Target, an Fe-S oxidoreductase from unclassified Candidatus Bathyarchaeota (possibly a single domain): MVTIGEPHIVMPMFDTRLRFECQKCGACCSFSLKRLKIVPLELYPAEVARLSRLGYSSEFRRIRNRFFLNMDGRGVCPFLTRDRLCGLRLETGWTPINCRLFPFTLYTRDGIHVLTVNWEYAARVGCRGFGHGPTIAERISEYEKIAWEIDRLIEAMRL

Starting design, a 64-residue minibinder: SKFEEILAYYRRKLAIVQRLLAKVEAKGKNATKRDRRKIQIYKFMIEVLIHLIKKREEFIKENQ

Predicted starting complex, target first:
Amino acid sequence: MVTIGEPHIVMPMFDTRLRFECQKCGACCSFSLKRLKIVPLELYPAEVARLSRLGYSSEFRRIRNRFFLNMDGRGVCPFLTRDRLCGLRLETGWTPINCRLFPFTLYTRDGIHVLTVNWEYAARVGCRGFGHGPTIAERISEYEKIAWEIDRLIEAMRL
Amino acid sequence: SKFEEILAYYRRKLAIVQRLLAKVEAKGKNATKRDRRKIQIYKFMIEVLIHLIKKREEFIKENQ
């Protein structure tokens, strides 16, 4: 149980009795960016370098100083398979952090991590994960591991 | 509506965190290293909550 009064590595901005478990429906991997006014899934610079080393240099794009998955004109992720699975995960065993977090977001500053729910985006894409599985409180360690990974990615890009 | 309930939650949470920040800041030069870390944490939480409130207010206004 995460409490408000004592700081933790991850600080949720929602009632952690919320249940969520990805149903692997592919909804967050195929949506119309223009019609839904949704920002594409953002990539950390270290993840862009990883995608490049894996040979996927055309599967992301740069907008100003930020990087995103290169969704097509209909909003479909380049890694979405016909079986609605992630081809990147199947081929490499890895996916970008923001794909693993969806519909959650971790705002991060100086090792401080604030966990939020992107309720609007979840509703707009029709995410089916809510109401399934354990509570976020029961799974908070999974988000702590992701927060650690973010810290490492941020530190790696400073070098 | 659901989004209005979310907004009300953010406003309540903001008030709670602002009170927690004020309590720790009241220690002044008696603040420990742990207290100074709490201040950093609460300030960032407040920034995020203000951002979330603004975004939800804009969303609700746009969809009326």

The site spans the target's strand residues Met11, Pro12, Tyr107 to Arg109, Ile112, Val114, Thr116 and Val117, nearby loop residues including Ile4, Pro7 and Met13, and the helical Trp119, Glu120, Ala123 and Arg124. The binder meets it with two helices. All structures and binding effects here are computed rather than measured, and may be mistaken.

## Variant 1: F44K

The F44K variant is predicted to show much weaker binding than the running best, the starting design. Phe44, on binder helix 2, lies against the target's Tyr107, Thr108, Arg109, Ile112 and Val114. With lysine, no reliable complex emerges. A flexible cation probably suits this partly hydrophobic patch poorly.

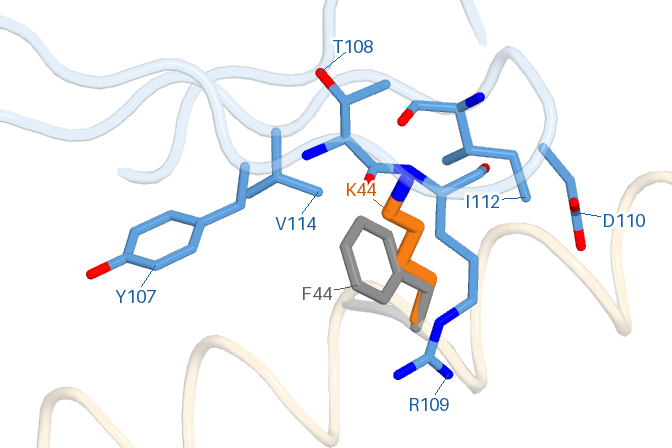
F44K overlaid on the earlier pose near target Tyr107, Arg109 and Ile112, with the old side chain gray, the new orange and target residues blue. Only one of the repeated predictions is pictured each time, with dashes for its possible hydrogen bonds; some don't hold up in repeat predictions, and the text doesn't count them.

## Variant 2: R37I, M45Q

Checked R37I with M45Q in silico; looks like a binder downgrade. On helix 2, Arg37 hydrogen-bonds to the target's Asp110 backbone and touches Ile112; isoleucine trades both for target Val2. Gln45 keeps methionine's contact with target Met13 but loses Met11. Either loss could be responsible.

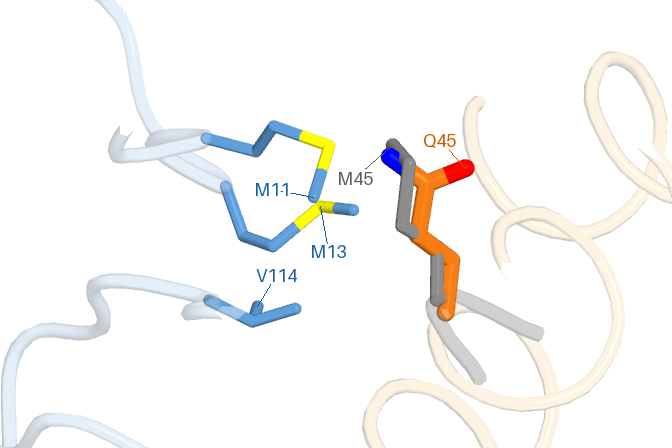
M45Q with target Met11, Met13 and Val114.

## Variant 3: L52D

The L52D variant looks, by prediction, like neither a better nor a worse binder than the running best. Leu52 on helix 2 rests on target Thr116, whereas aspartate hydrogen-bonds to target Tyr107. The polar contact may offset the lost packing. Leucine stays.

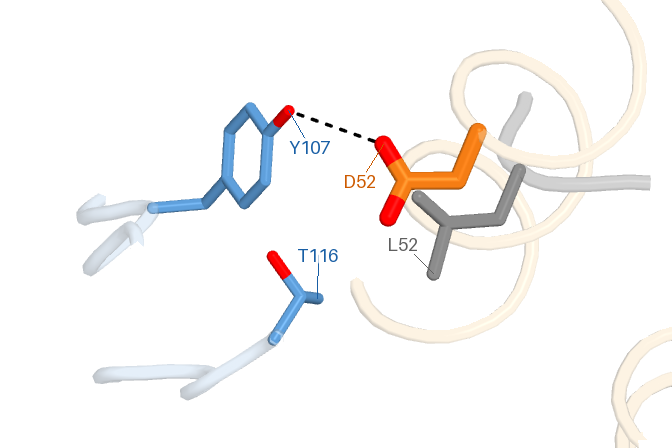
L52D with target Tyr107 and Thr116.

## Variant 4: Y10F

Relative to the running best, Y10F is predicted to bind far worse. Tyr10 on helix 1 only grazes the target's Met13, Val117 and Trp119; phenylalanine grazes Met13 alone, and binder Tyr9 loses its own Met13 contact. The hydroxyl seems important, though such light contacts hardly explain the size of the drop.

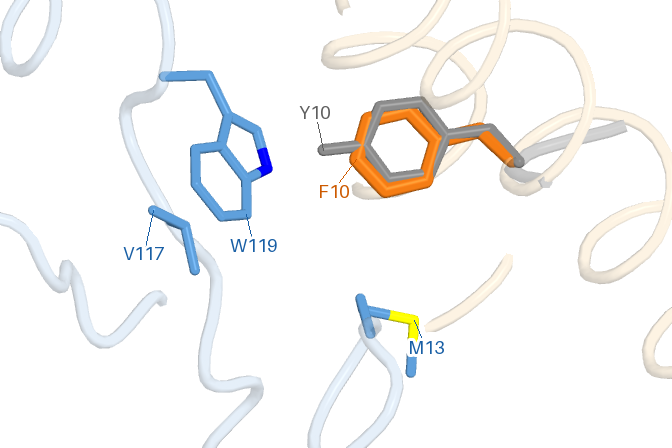
Y10F with target Met13, Val117 and Trp119.

## Variant 5: K2I, F44L, E47T

The variant with K2I, F44L and E47T is expected to bind much more weakly than the running best. It yields no trustworthy pose. The substitutions replace Lys2 on helix 1, which touches target Trp119, the Phe44 ring, and Glu47 on helix 2, which salt-bridges target Arg109. This variant cannot separate their effects.

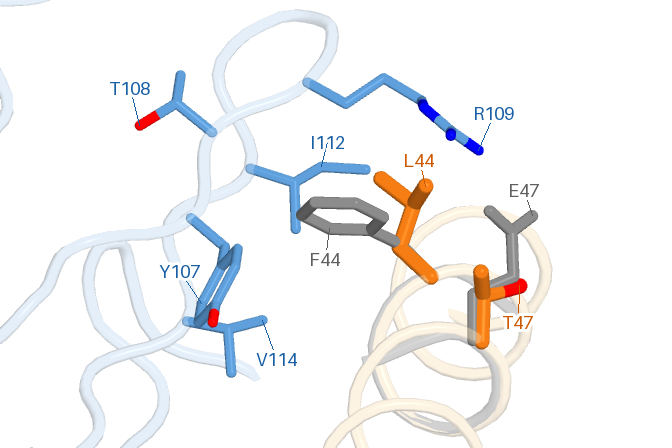
F44L and E47T overlaid on the earlier pose near target Tyr107, Arg109 and Val114.

## Variant 6: F44L

Checked F44L alone in silico; looks like a major downgrade. Leucine still reaches the target's Arg109, Ile112 and Val114 but misses Tyr107 and Thr108. Hydrophobicity alone seems insufficient without the ring's breadth. This substitution could account for much of the previous variant's decline.

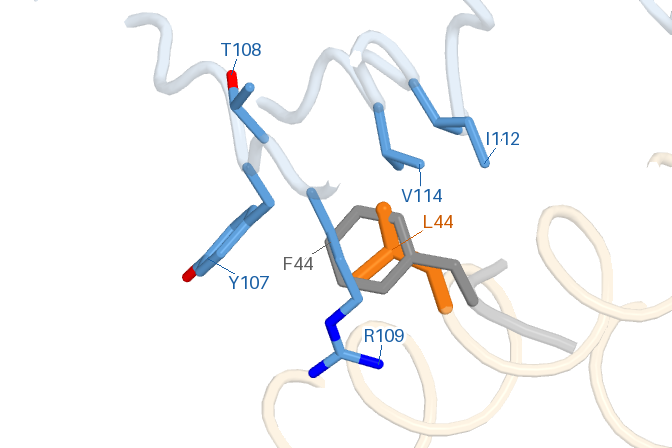
F44L with target Tyr107, Thr108, Arg109, Ile112 and Val114.

## Variant 7: F59I

The F59I variant looks like a worse binder than the running best in the model. Late in helix 2, Phe59 lies against the target's Glu120 and Arg124, while isoleucine reaches only Glu120. A flat ring probably covers these long side chains better than a short, branched group.

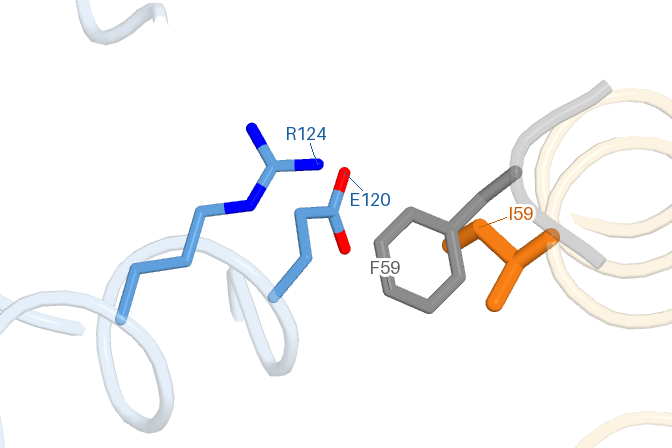
F59I with target Glu120 and Arg124.

## Variant 8: K13M, F44H, M45L

Relative to the running best, K13M with F44H and M45L is expected to bind far worse. No dependable pose remains. Originally, Lys13 on helix 1 touches the target's Ile4 and Met13, and binder Met45 touches Met11 and Met13. The smaller, more polar ring at 44 is a plausible culprit, but is not isolated.

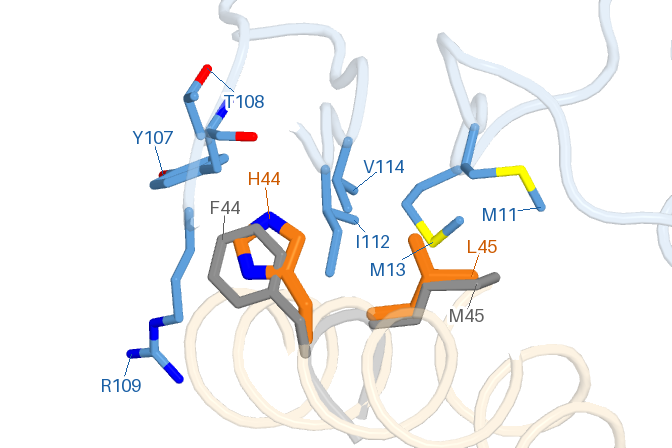
F44H and M45L overlaid on the earlier pose near target Met11, Met13, Tyr107 and Ile112.

## Variant 9: F3V, I41T, F59A

The variant with F3V, I41T and F59A is predicted to show much weaker binding than the running best. Its placement on the target is unresolved. Three hydrophobic side chains shrink together: Phe3 (helix 1) against target Trp119 and Glu120, Ile41 (helix 2) against Pro7 and Ile112, and Phe59 against Glu120 and Arg124. The combined loss of packing may be too great.

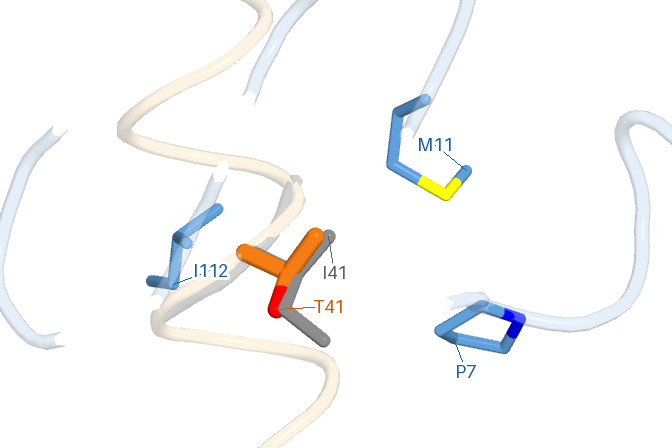
I41T overlaid on the earlier pose near target Pro7, Met11 and Ile112.

## Variant 10: I41L

Checked I41L in silico; looks like a step down in predicted binding. Isoleucine bridges the target's Pro7 and Ile112, but leucine holds only Ile112. The two are the same size, so the branch position likely matters.

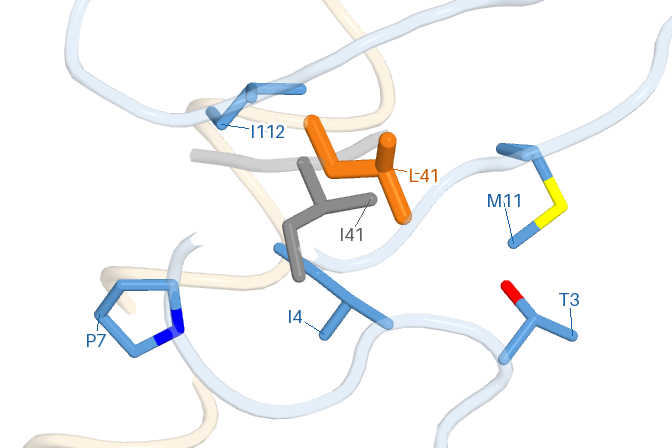
I41L with target Pro7, Met11 and Ile112.

## Variant 11: K13R, I16E, K55R

The variant with K13R, I16E and K55R looks like a better binder in the model, and becomes the running best. Arg13 keeps lysine's contacts and adds a hydrogen bond to the target's Pro12 backbone. On helix 1, Glu16 settles against target Ile4, which isoleucine only brushed, and binder Val17 and Met45 now reach it too. On helix 2, Arg55 skims the target's Tyr107, Asn118 and Tyr121, where lysine had no lasting contact. A closer fit around Ile4 may help, but all three carry forward without individual credit.

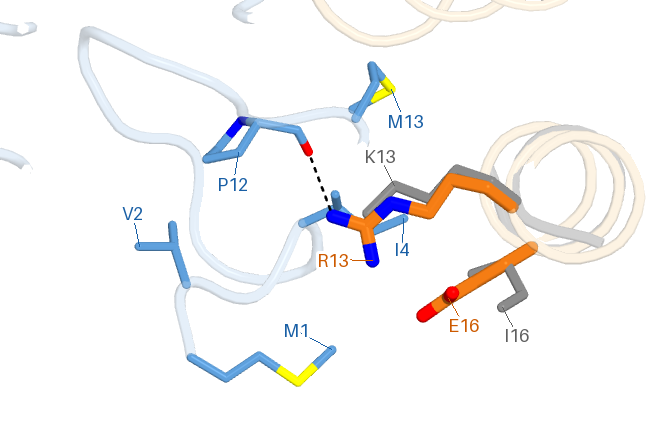
K13R and I16E with target Ile4, Pro12 and Met13.

## Variant 12: V48Y

Relative to the running best, V48Y is predicted to bind far worse. Val48, midway along helix 2, nestles against the target's Tyr107 and Val114. Tyrosine leaves no credible pose, probably because its ring cannot fit that space.

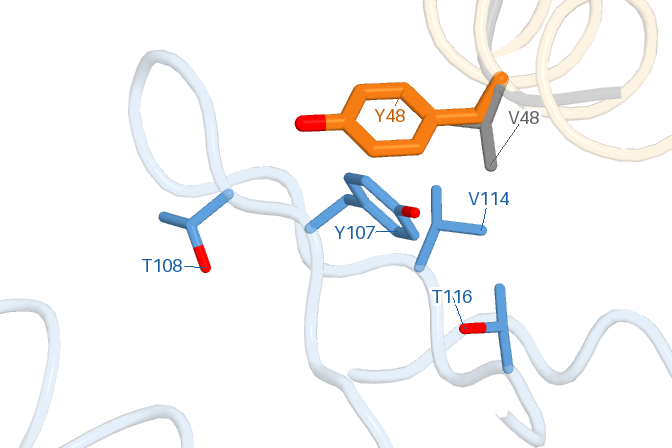
V48Y overlaid on the earlier pose near target Tyr107, Val114 and Thr116.

## Variant 13: R55W

The R55W variant is expected to show weaker binding than the running best. Tryptophan leans on target Glu120 in place of arginine's light contacts, and binder Val17 leaves target Ile4. A flexible, positive side chain may suit this polar spot better.

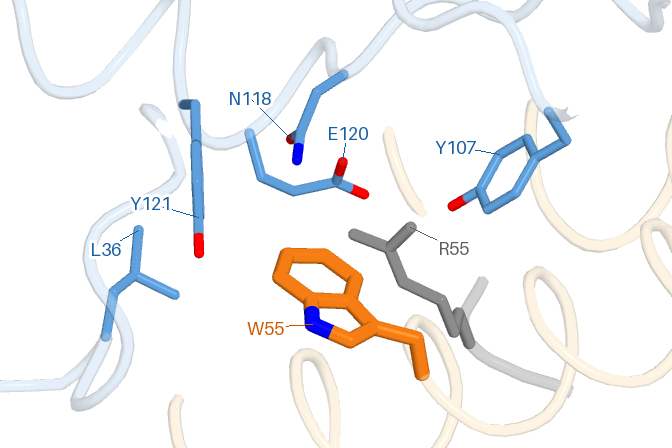
R55W with target Tyr107, Asn118, Glu120 and Tyr121.

## Variant 14: Y9F, E25Q

Checked Y9F with E25Q in silico; looks like a binder upgrade, and both enter the running best. Without its hydroxyl, the ring at 9 shifts from the target's Met13 and Phe14 to Phe14 and Asp15. Position 25, also on helix 1, has no stable target contact either way, but sheds a negative charge. Binder Arg34 gains a salt bridge to target Glu6, while binder Lys2 leaves Trp119. Either substitution could drive the gain.

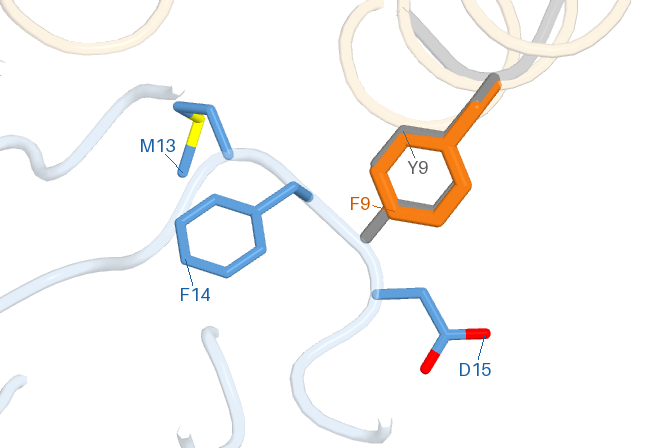
Y9F with target Met13, Phe14 and Asp15.

## Variant 15: R56L

The R56L variant looks like a better binder by prediction, and becomes the running best. Arg56 on helix 2 touches target Trp119 and salt-bridges Glu120; Leu56 instead makes a backbone hydrogen bond to Glu120. Binder Lys2 regains Trp119, and the Arg34 bridge disappears. Binder Arg55 now salt-bridges Glu120 and hydrogen-bonds to target Tyr107 and Asn118, so perhaps the two arginines were competing.

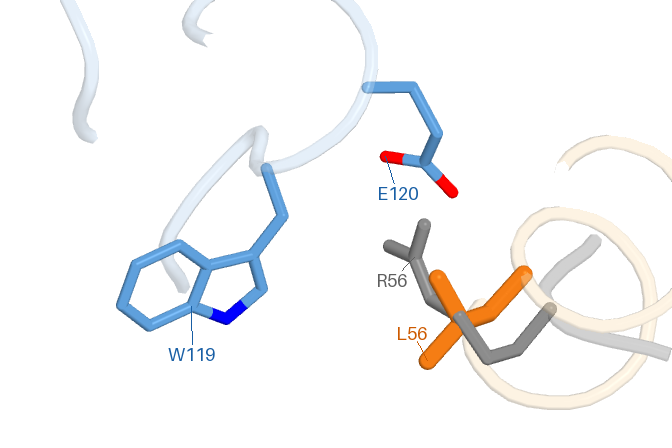
R56L with target Trp119 and Glu120.

## Variant 16: R13P, Q40E, F59L

Relative to the running best, R13P with Q40E and F59L is expected to bind worse. Proline touches the target's Val2 and Met13 but forfeits Ile4 and the Pro12 hydrogen bond, and may distort helix 1, where Phe9 moves from target Phe14 and Asp15 to Trp119. Position 40 on helix 2 grazes target Ile112 either way. Leu59 loses both of phenylalanine's contacts. Positions 13 and 59 are the likelier causes, though neither is isolated.

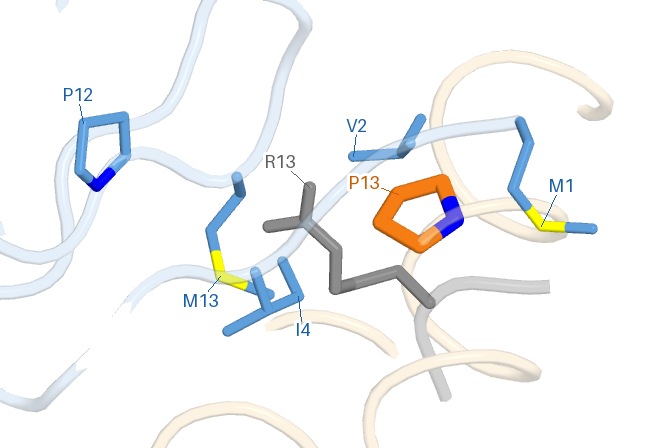
R13P with target Val2, Ile4, Pro12 and Met13.

## The resulting design

The overall best is variant 15, carrying Y9F, K13R, I16E, E25Q, K55R and R56L. It has a confidently modelled interface and is predicted to bind far better than the start.

Final sequence: SKFEEILAFYRRRLAEVQRLLAKVQAKGKNATKRDRRKIQIYKFMIEVLIHLIKRLEEFIKENQ

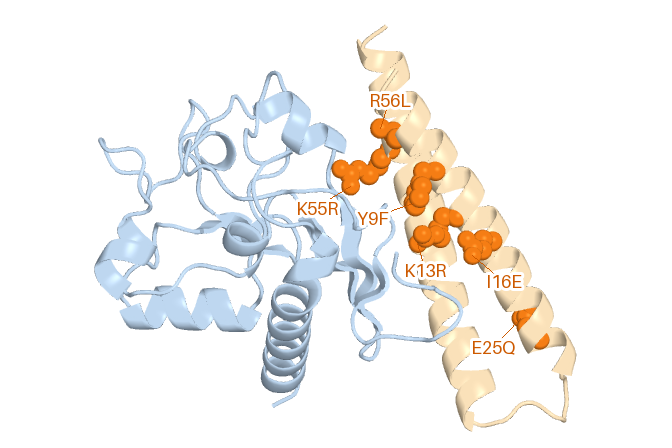
The final complex, with the target pale blue, the binder pale orange and substituted side chains as orange spheres.

## What this target wants

The predictions favor a close hydrophobic fit along binder helix 2: Phe44 across the target's strands, a compact Val48 against Tyr107 and Val114, a beta-branched Ile41 between Pro7 and Ile112, and an aromatic Phe59 on Glu120 and Arg124. Binder Arg37, Met45 and Glu47 make supporting contacts, though none is tested alone. Binder Arg55 suits target Glu120, with leucine preferred to a second arginine at 56, and position 52 accepts leucine or aspartate.

On helix 1, the predictions favor keeping Tyr10 and, less certainly, Phe9 against target Phe14 and Asp15, with Arg13 and Glu16 around target Ile4 and Pro12. They disfavor lysine or leucine at 44, leucine at 41, bulky rings at 48 or 55, and smaller aliphatic side chains at 59.